The target is the RNA polymerase subunit sigma-24 of Shewanella, a sigma factor that helps the polymerase recognize promoters. The site is a largely helical surface near the C-terminus of the chain shown, with hydrophobic and charged side chains intermixed.

Target sequence: MQQAQIELWVLETQAGSQQSFSALCHHFYPSAIGFAVKVAGDVNLAEDAVQEALLKLSRTIHKIQDPATINAWVFKLVRWQVLDLIKQQKHYQNIENIEVVAPISNDSDEVNANNSTDGFKALLAQIPLVEGQVLYLFYLQEFSITDIARILEVPIGTVKSRLFRARKMLKQQIEQEN

Starting minibinder: MTFEEAIDELFRAAKNLRGAIRLFDIVSSILKREERRGNEEEVEELREEFQEAKELLLRFIEEDEEEEEEEE

Folding the sequences together gives this model.
Amino acid sequence: MQQAQIELWVLETQAGSQQSFSALCHHFYPSAIGFAVKVAGDVNLAEDAVQEALLKLSRTIHKIQDPATINAWVFKLVRWQVLDLIKQQKHYQNIENIEVVAPISNDSDEVNANNSTDGFKALLAQIPLVEGQVLYLFYLQEFSITDIARILEVPIGTVKSRLFRARKMLKQQIEQEN
Amino acid sequence: MTFEEAIDELFRAAKNLRGAIRLFDIVSSILKREERRGNEEEVEELREEFQEAKELLLRFIEEDEEEEEEEE
């Protein structure tokens, strides 16, 4: 997909085209789901978050002054929706006075069992969620380190250190794959 | 086009990490399918291509590391 086409869809959507907005949603949905899973560790929560993020995109797309920023804008919205849904779940649990017995699982083995048994995405599923997020954004979505820092809301140095650890883990997973 | 000719074309087309990922996905999928079918001869023939796909993927990852170290 050419970036110029995506940017045209942004402009057309801002001018009122529902067809162009549908094209944007169709374009982003698969990659947004993949990222949301890496943030949430839960496919069902990830699907809900992406639906809400695309609804918010429909309401906020007029605020985008530079269409070239659309990719990072969408992924940041997705991350925010995942975090918001996680916060709602913790609030609901606290109201019921249920102690959190286990942390939110970052175990890639549990996520991997639901999605892929081969290929590159299966390699990423073996990697902890934090490191998997930066690998996903950097290698599968080809974001710059600067854009990743904006999406994840962390310093650039944090992105670099996460990539360093993540690449080491990824290389080990590739070497072990038979 | 034969399977081997298609794989060779994918190796020639893999000029960046995205191409290496696609090649790895294709070879990995076929290898795993033949393992499930118990086709040991096909699995052994695919092992060299799978190893080459892994090495290509590793090469592009390492090139990214080297470029980032130089920029720091």
């Amino acid at each position: 997909m050419q970036q110029a086409q995506i940017e045209l869809w942004v402009l057309e959507t801002q001018a009122g085209s529902q067809q162009s907005f549908s094209a944007l949603c169709h374009h982003f949905y698969p990659s947004a789901i993949g990222f949301a899973v890496k943030v949430a560790g839960d496919v069902n929560l990830a699907e809900d978050a992406v639906q809400e993020a695309l609804l918010k995109l429909s309401r906020t797309i007029h605020k985008i002054q530079d269409p070239a920023t659309i990719n990072a804008w969408v992924f940041k919205l997705v991350r925010w929706q995942v975090l918001d849904l996680i916060k709602q779940q913790k609030h609901y649990q606290n109201i019921e006075n249920i102690e959190v017995v286990a942390p939110i699982s970052n175990d890639s083995d549990e996520v991997n069992a639901n999605n892929s048994t081969d290929g590159f995405k299966a390699l990423l599923a073996q990697i902890p969620l934090v490191e998997g997020q930066v690998l996903y954004l950097f290698y599968l979505q080809e974001f710059s380190i600067t854009d990743i820092a904006r999406i994840l809301e962390v310093p650039i140095g944090t992105v670099k250190s996460r990539l360093f650890r993540a690449r080491k883990m990824l290389k080990q997973q590739i070497e072990q794959e038979n | 086009m034969t399977f081997e000719e298609a794989i060779d074309e994918l190796f020639r087309a893999a000029k960046n990490l995205r191409g290496a990922i696609r090649l790895f996905d294709i070879v990995s999928s076929i290898l795993k399918r033949e393992e499930r079918r118990g086709n040991e001869e096909e699995v052994e023939e695919l092992r060299e291509e799978f190893q080459e796909a892994k090495e290509l993927l590793l090469r592009f990852i390492e090139e990214d590391e080297e470029e980032e170290e130089e920029e720091e």

The 72-residue binder meets the site through its second and third helices; every residue numbered above 100 below is the target's. All structures and effects on binding come from computation, and none has been measured. Each mutant is compared with the parent sequence, the best design up to that point.

## Mutant 1: I21Y + K54N

Binder Ile21 rests on target Phe120 and Leu140, while Lys54 lies along Ile174 and hydrogen-bonds to the backbone of Glu175 and Glu177. Replacing both brings a large predicted loss, with no reliable binding pose. Tyrosine may be too bulky or asparagine too short; the pair cannot distinguish these causes.

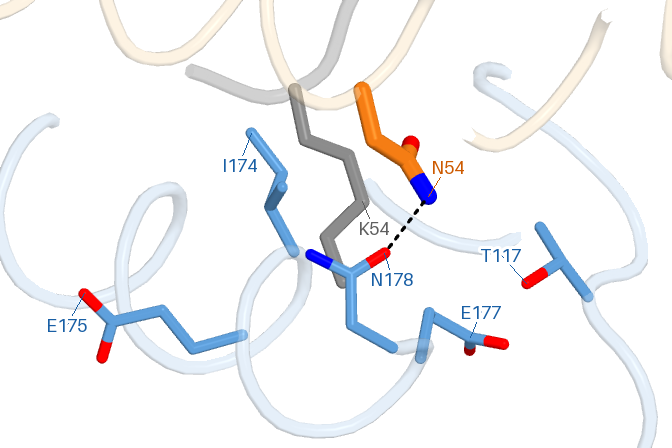
K54N near target Ile174, Glu175 and Glu177, with the old side chain gray, the new one orange and target residues blue. In every panel, a dashed line is a polar contact in that particular model; the discussion ignores those that don't recur across predictions.

## Mutant 2: F24Y

Phe24, in the binder's second helix, covers target Gly119, Phe120 and Leu123. With tyrosine here, predicted affinity is essentially unchanged. The ring keeps the same partners, suggesting that the hydroxyl fits but adds little. The parent sequence is retained.

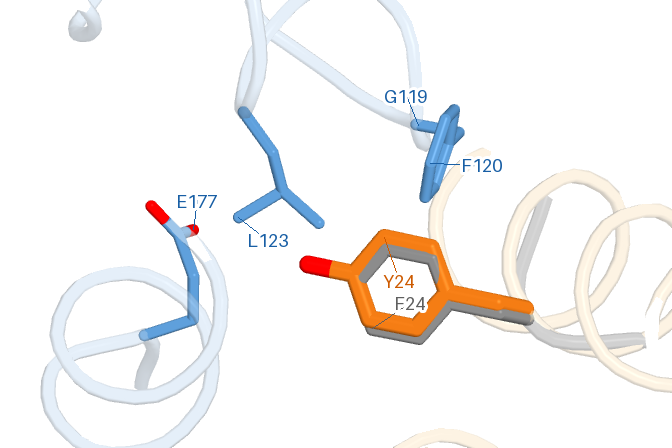
F24Y with target Gly119, Phe120 and Leu123.

## Mutant 3: E65D

Glu65, in the third helix, leans on target Arg167 and forms a salt bridge with Lys171. The modelled interaction gets weaker with aspartate. Asp65 pairs with Arg167, binder Glu62 takes over Lys171, and binder Leu57 loses touch with Phe120. The shorter side chain may cover this surface less well despite its unchanged charge.

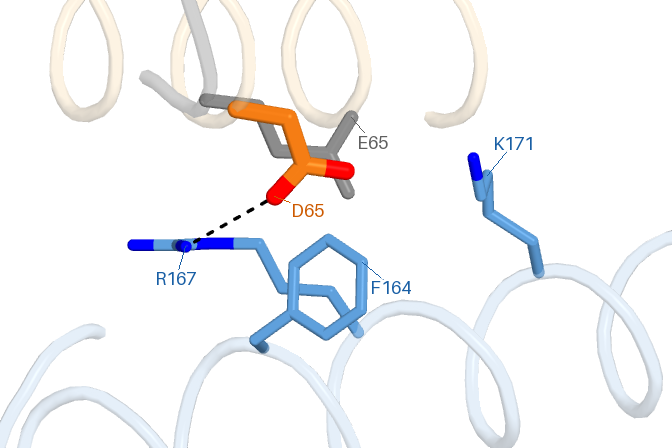
E65D with target Arg167 and Lys171.

## Mutant 4: E65A + E68Y

Binder Glu65 and Glu68 form salt bridges with target Lys171 and Arg167, respectively. The double mutant is inferior by the score. Ala65 still touches Arg167, Tyr68 reaches Phe138 and Ile145, and binder Glu62 pairs with Lys171. The new hydrophobic contacts apparently do not make up for the lost polar ones.

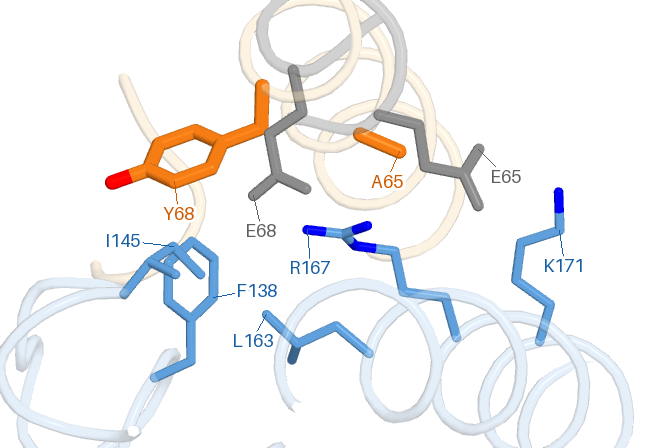
E65A + E68Y with target Phe138, Ile145, Arg167 and Lys171.

## Mutant 5: L31A + L57F

Binder Leu31 has no persistent contact with the target, whereas Leu57 sits against Phe120 and Ile174. These mutations are predicted to impair binding severely, and the complex cannot be placed with confidence. Phenylalanine could crowd the interface, or alanine could loosen the binder's own fold.

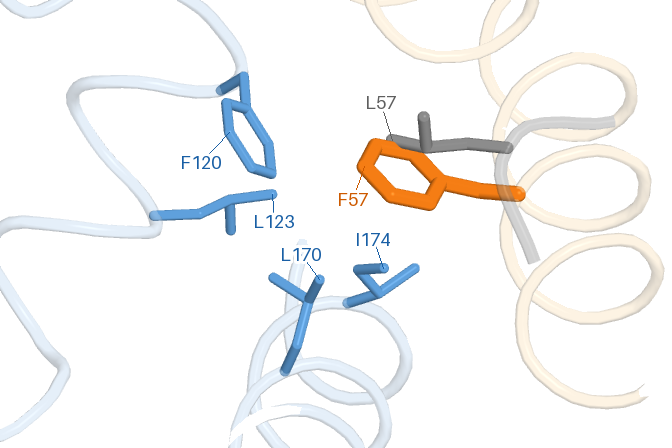
L57F with target Phe120, Leu123, Leu170 and Ile174.

## Mutant 6: K32E

Lys32, in the binder's second helix, lies against target Thr117 and Asp118. Reversing its charge leaves the modelled interaction about as strong as before. Glu32 sits near the like-charged Asp118, and binder Leu57 loses its Phe120 contact. Solvent may screen the repulsion at this edge of the site. The mutation is not kept.

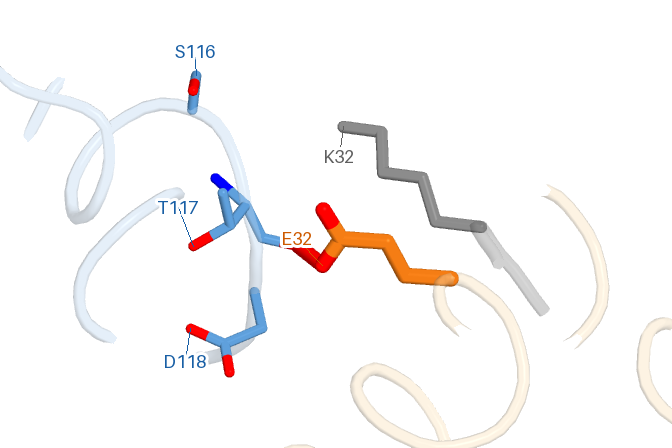
K32E with target Thr117 and Asp118.

## Mutant 7: R18Y + E65H

Binder Arg18 is salt-bridged to target Glu142, and Glu65 to Lys171. Predicted affinity falls sharply when both are replaced, and no dependable pose emerges. Removing a charge pair from each helix is a plausible cause, though neither mutation is isolated.

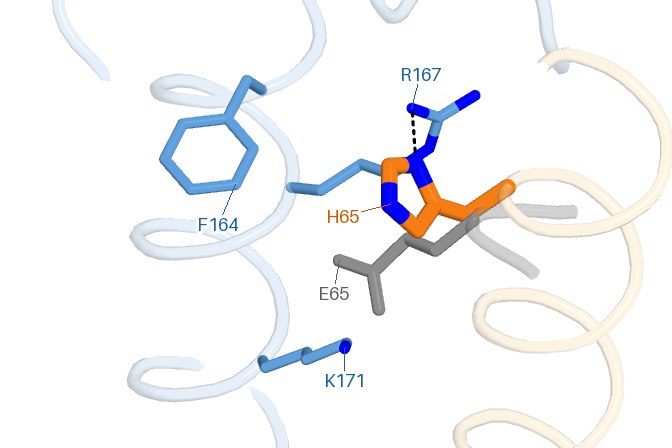
E65H with target Phe164, Arg167 and Lys171.

## Mutant 8: L57E + E68K

Binder Leu57 touches the hydrophobic Phe120 and Ile174, and Glu68 pairs with Arg167. This mutant is far inferior by the score, and its placement is uncertain. Either change could be costly: one would put a charge among nonpolar groups, the other a lysine beside the target's arginine.

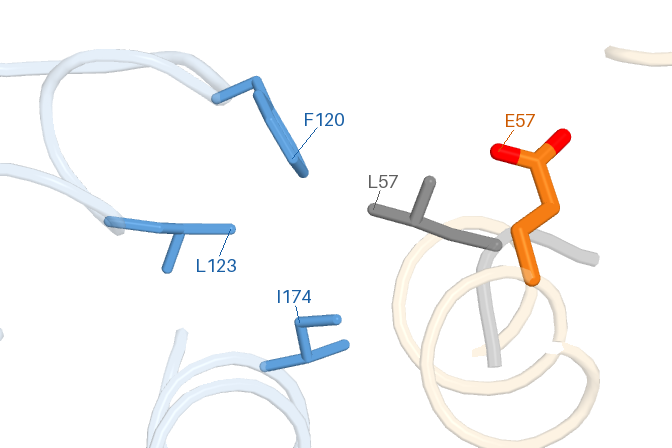
L57E, overlaid on the parent's pose, with target Phe120, Leu123 and Ile174.

## Mutant 9: F24W + K54V

Binder Phe24 contacts the Gly119 to Leu123 patch, while Lys54 bonds to the target backbone just beyond Ile174. The result is a large predicted loss, without a trustworthy pose. Tryptophan may exceed the room that sufficed for tyrosine, and valine cannot make lysine's side-chain hydrogen bonds.

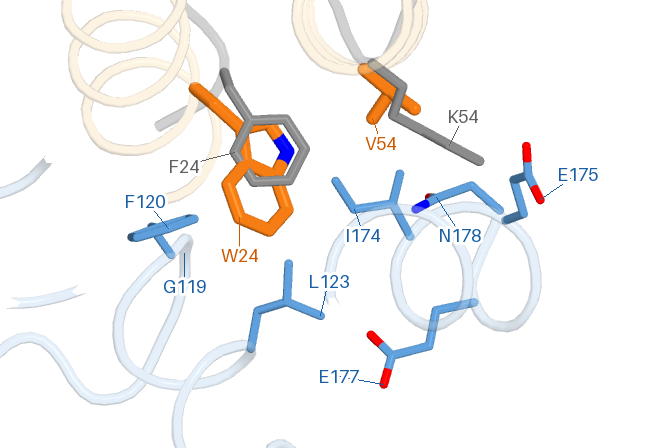
F24W + K54V with target Phe120, Leu123, Ile174 and Glu177.

## Mutant 10: K54N + D64F

Binder Lys54 engages the backbone of Glu175 and Glu177, and Asp64 hydrogen-bonds to target Tyr139. The modelled interaction gets much weaker, with no well-defined arrangement of the chains. Polar anchors may be lost at both positions. K54N recurs from mutant 1, which casts suspicion on it without isolating it.

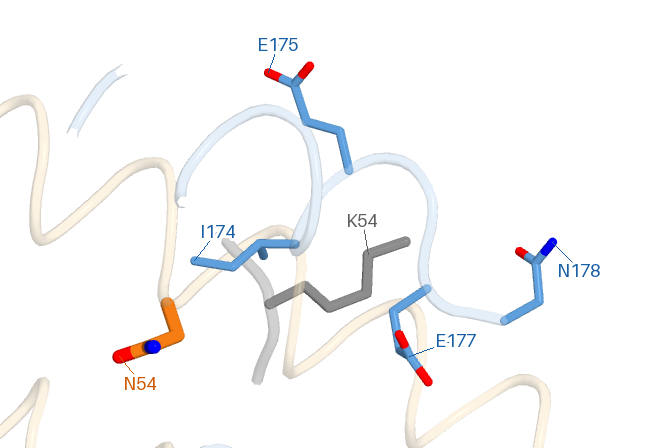
K54N, overlaid on the parent's pose, with target Ile174, Glu175 and Glu177.

## Mutant 11: I61L

Ile61, in the binder's third helix, nestles against target Arg167, Leu170 and Lys171. Its isomer leucine is predicted to impair binding. Leu61 trades Arg167 for Tyr139, while binder Ile21 loses Leu140 and Leu57 loses Phe120. Shape, and not just hydrophobicity, seems to matter here.

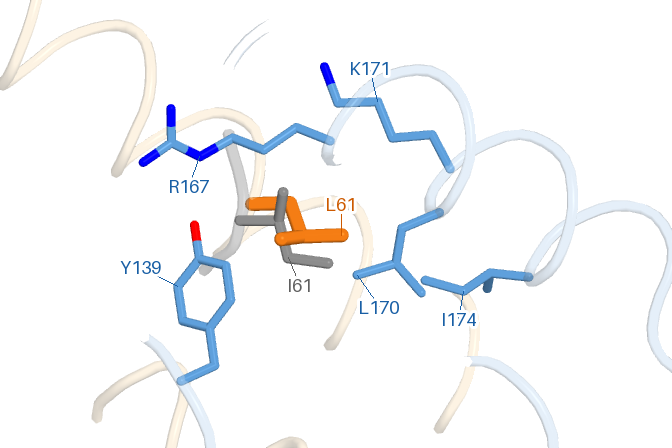
I61L with target Tyr139, Arg167, Leu170 and Lys171.

## Mutant 12: L57W

This mutation alone alters binder Leu57, between target Phe120 and Ile174. Predicted affinity falls steeply, and no credible pose is found. The space probably suits a medium-sized aliphatic group, consistent with the mutants carrying phenylalanine or glutamate here.

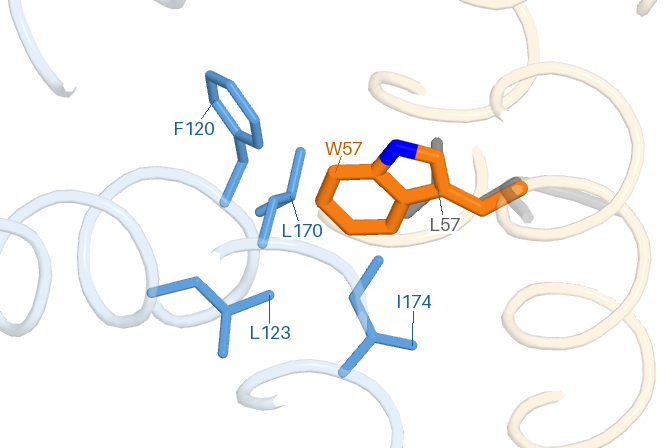
L57W with target Phe120, Leu123, Leu170 and Ile174.

## Mutant 13: E65Q + E68Q

Binder Glu65 and Glu68, salt-bridged to target Lys171 and Arg167, become amides of similar length. The mutant is superior by the score and becomes the parent sequence.

Both glutamines hydrogen-bond to Arg167 and touch Phe164. Gln65 also bonds to the backbone of Phe164, and Gln68 to that of Lys160. Elsewhere on the binder, Glu62 pairs with Lys171, Asp64 meets Arg167, Ile21 shifts from Leu140 to Tyr139, and Leu57 leaves Phe120. Amides can donate as well as accept hydrogen bonds, which likely allows this richer network, but the credit belongs to the pair.

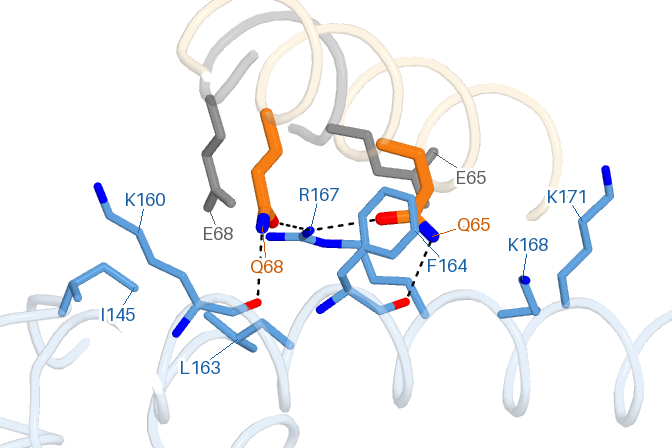
E65Q + E68Q with target Lys160, Phe164, Arg167 and Lys171.

## Mutant 14: K54H + Q65K

In the new parent sequence, Lys54 touches target Ile174 and bonds to the Glu177 backbone, while Gln65 engages Phe164 and Arg167. A large predicted loss follows, and the pose is unresolved. Histidine may lack the reach of Lys54, and Lys65 would face a positively charged surface.

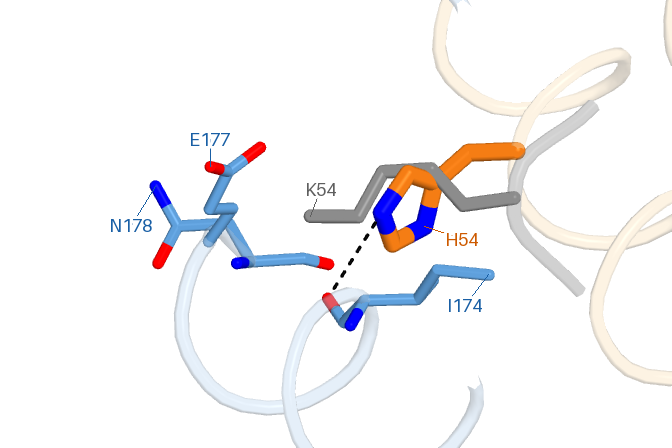
K54H with target Ile174, Glu177 and Asn178.

## Mutant 15: L17M

Leu17, in the binder's second helix, contacts target Tyr139. Methionine is predicted to improve binding and is carried forward. Met17 reaches both Tyr139 and Phe120. Binder Ile21 regains Leu140, Leu57 regains Phe120 and Asp64 settles against Tyr139, although Arg18 loses some contact with Glu142. The longer, flexible side chain probably lets the hydrophobic cluster fit together more closely.

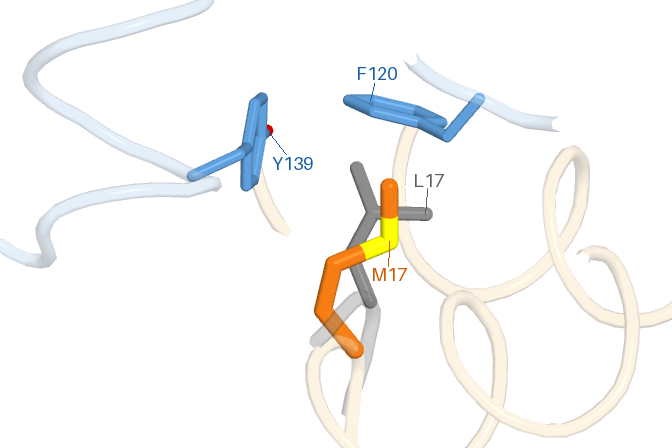
L17M with target Phe120 and Tyr139.

## Mutant 16: K54R + E69D

Binder Lys54 touches target Ile174 and bonds to the Glu177 backbone; Glu69 rests on Phe164. Although both mutations preserve charge, predicted affinity falls. Arg54 bonds to the backbone of Ile174 and Glu177 and reaches Asn178, but binder Phe50 loses Glu177 and Asn178, and Asp69 has no lasting target contact. Arginine may displace Phe50, or aspartate may be too short.

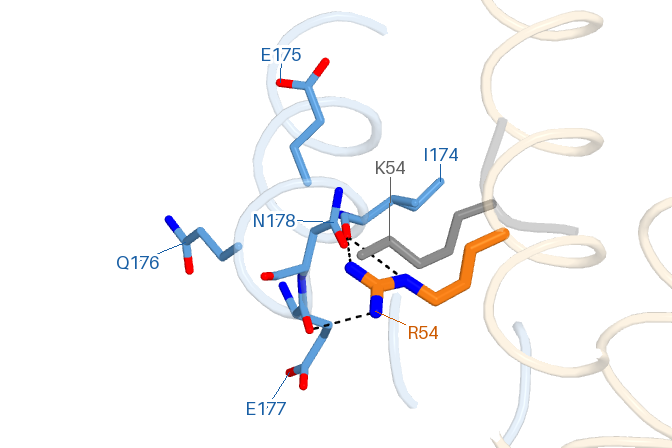
K54R with target Ile174, Glu177 and Asn178.

## Mutant 17: D25N

Binder Asp25 hydrogen-bonds to the backbone of target Phe120. The asparagine mutant is about level with the parent sequence by the score. Asn25 preserves the bond, suggesting that it needs no charge, while binder Lys32 loses Asp118. The mutation is not adopted.

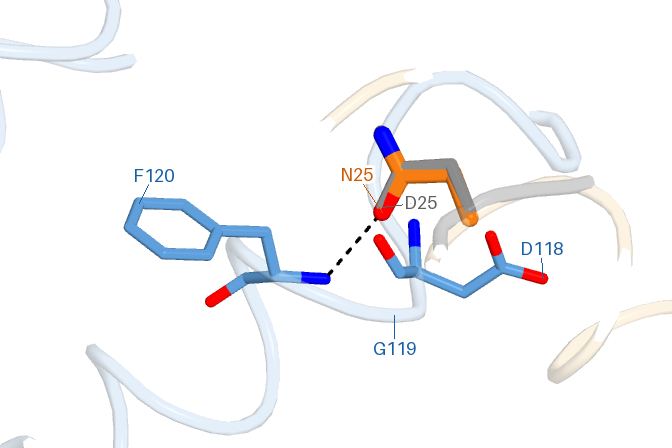
D25N with target Asp118, Gly119 and Phe120.

## The final design

Mutant 15, carrying L17M + E65Q + E68Q, is the best overall. It shows a large predicted gain over the starting design, with a confidently modelled interface.

Final sequence: MTFEEAIDELFRAAKNMRGAIRLFDIVSSILKREERRGNEEEVEELREEFQEAKELLLRFIEEDQEEQEEEE

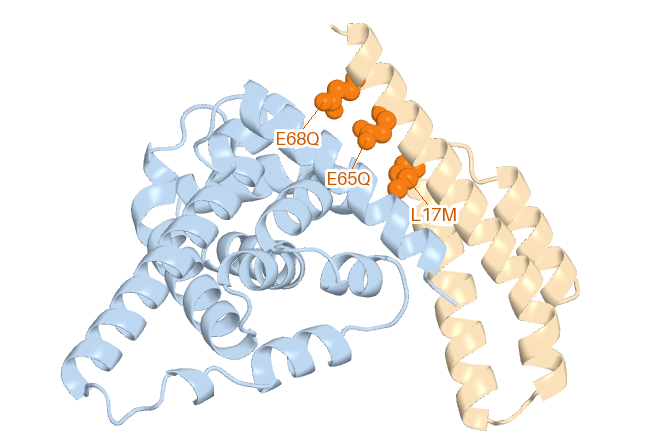
The final complex, with the target pale blue, the binder pale orange and side chains that differ from the start as orange spheres.

The predictions favor a closely fitted hydrophobic center against target Phe120, Leu123, Tyr139, Leu140, Leu170 and Ile174. On the binder, this means methionine at 17, phenylalanine or tyrosine at 24, leucine at 57 and isoleucine at 61. Ile21 also belongs to this center, though it is never varied alone.

Around it, the predictions favor hydrogen bonds to the target backbone: glutamines at 65 and 68 beside Lys160, Phe164 and Arg167, aspartate or asparagine at 25 for Phe120, and lysine at 54 for Glu177. Every mutant replacing Lys54 is a predicted loss, although each carries a second mutation. The binder's Arg18, Glu62 and Asp64 supply further polar contacts with Glu142, Lys171 and Tyr139, while charge at 32 appears to matter little.

The clearest changes to avoid are tryptophan at 57, leucine at 61 and aspartate at 65. Paired mutations also argue, less directly, against other rings or a negative charge at 57, tryptophan at 24, and lysine facing target Arg167.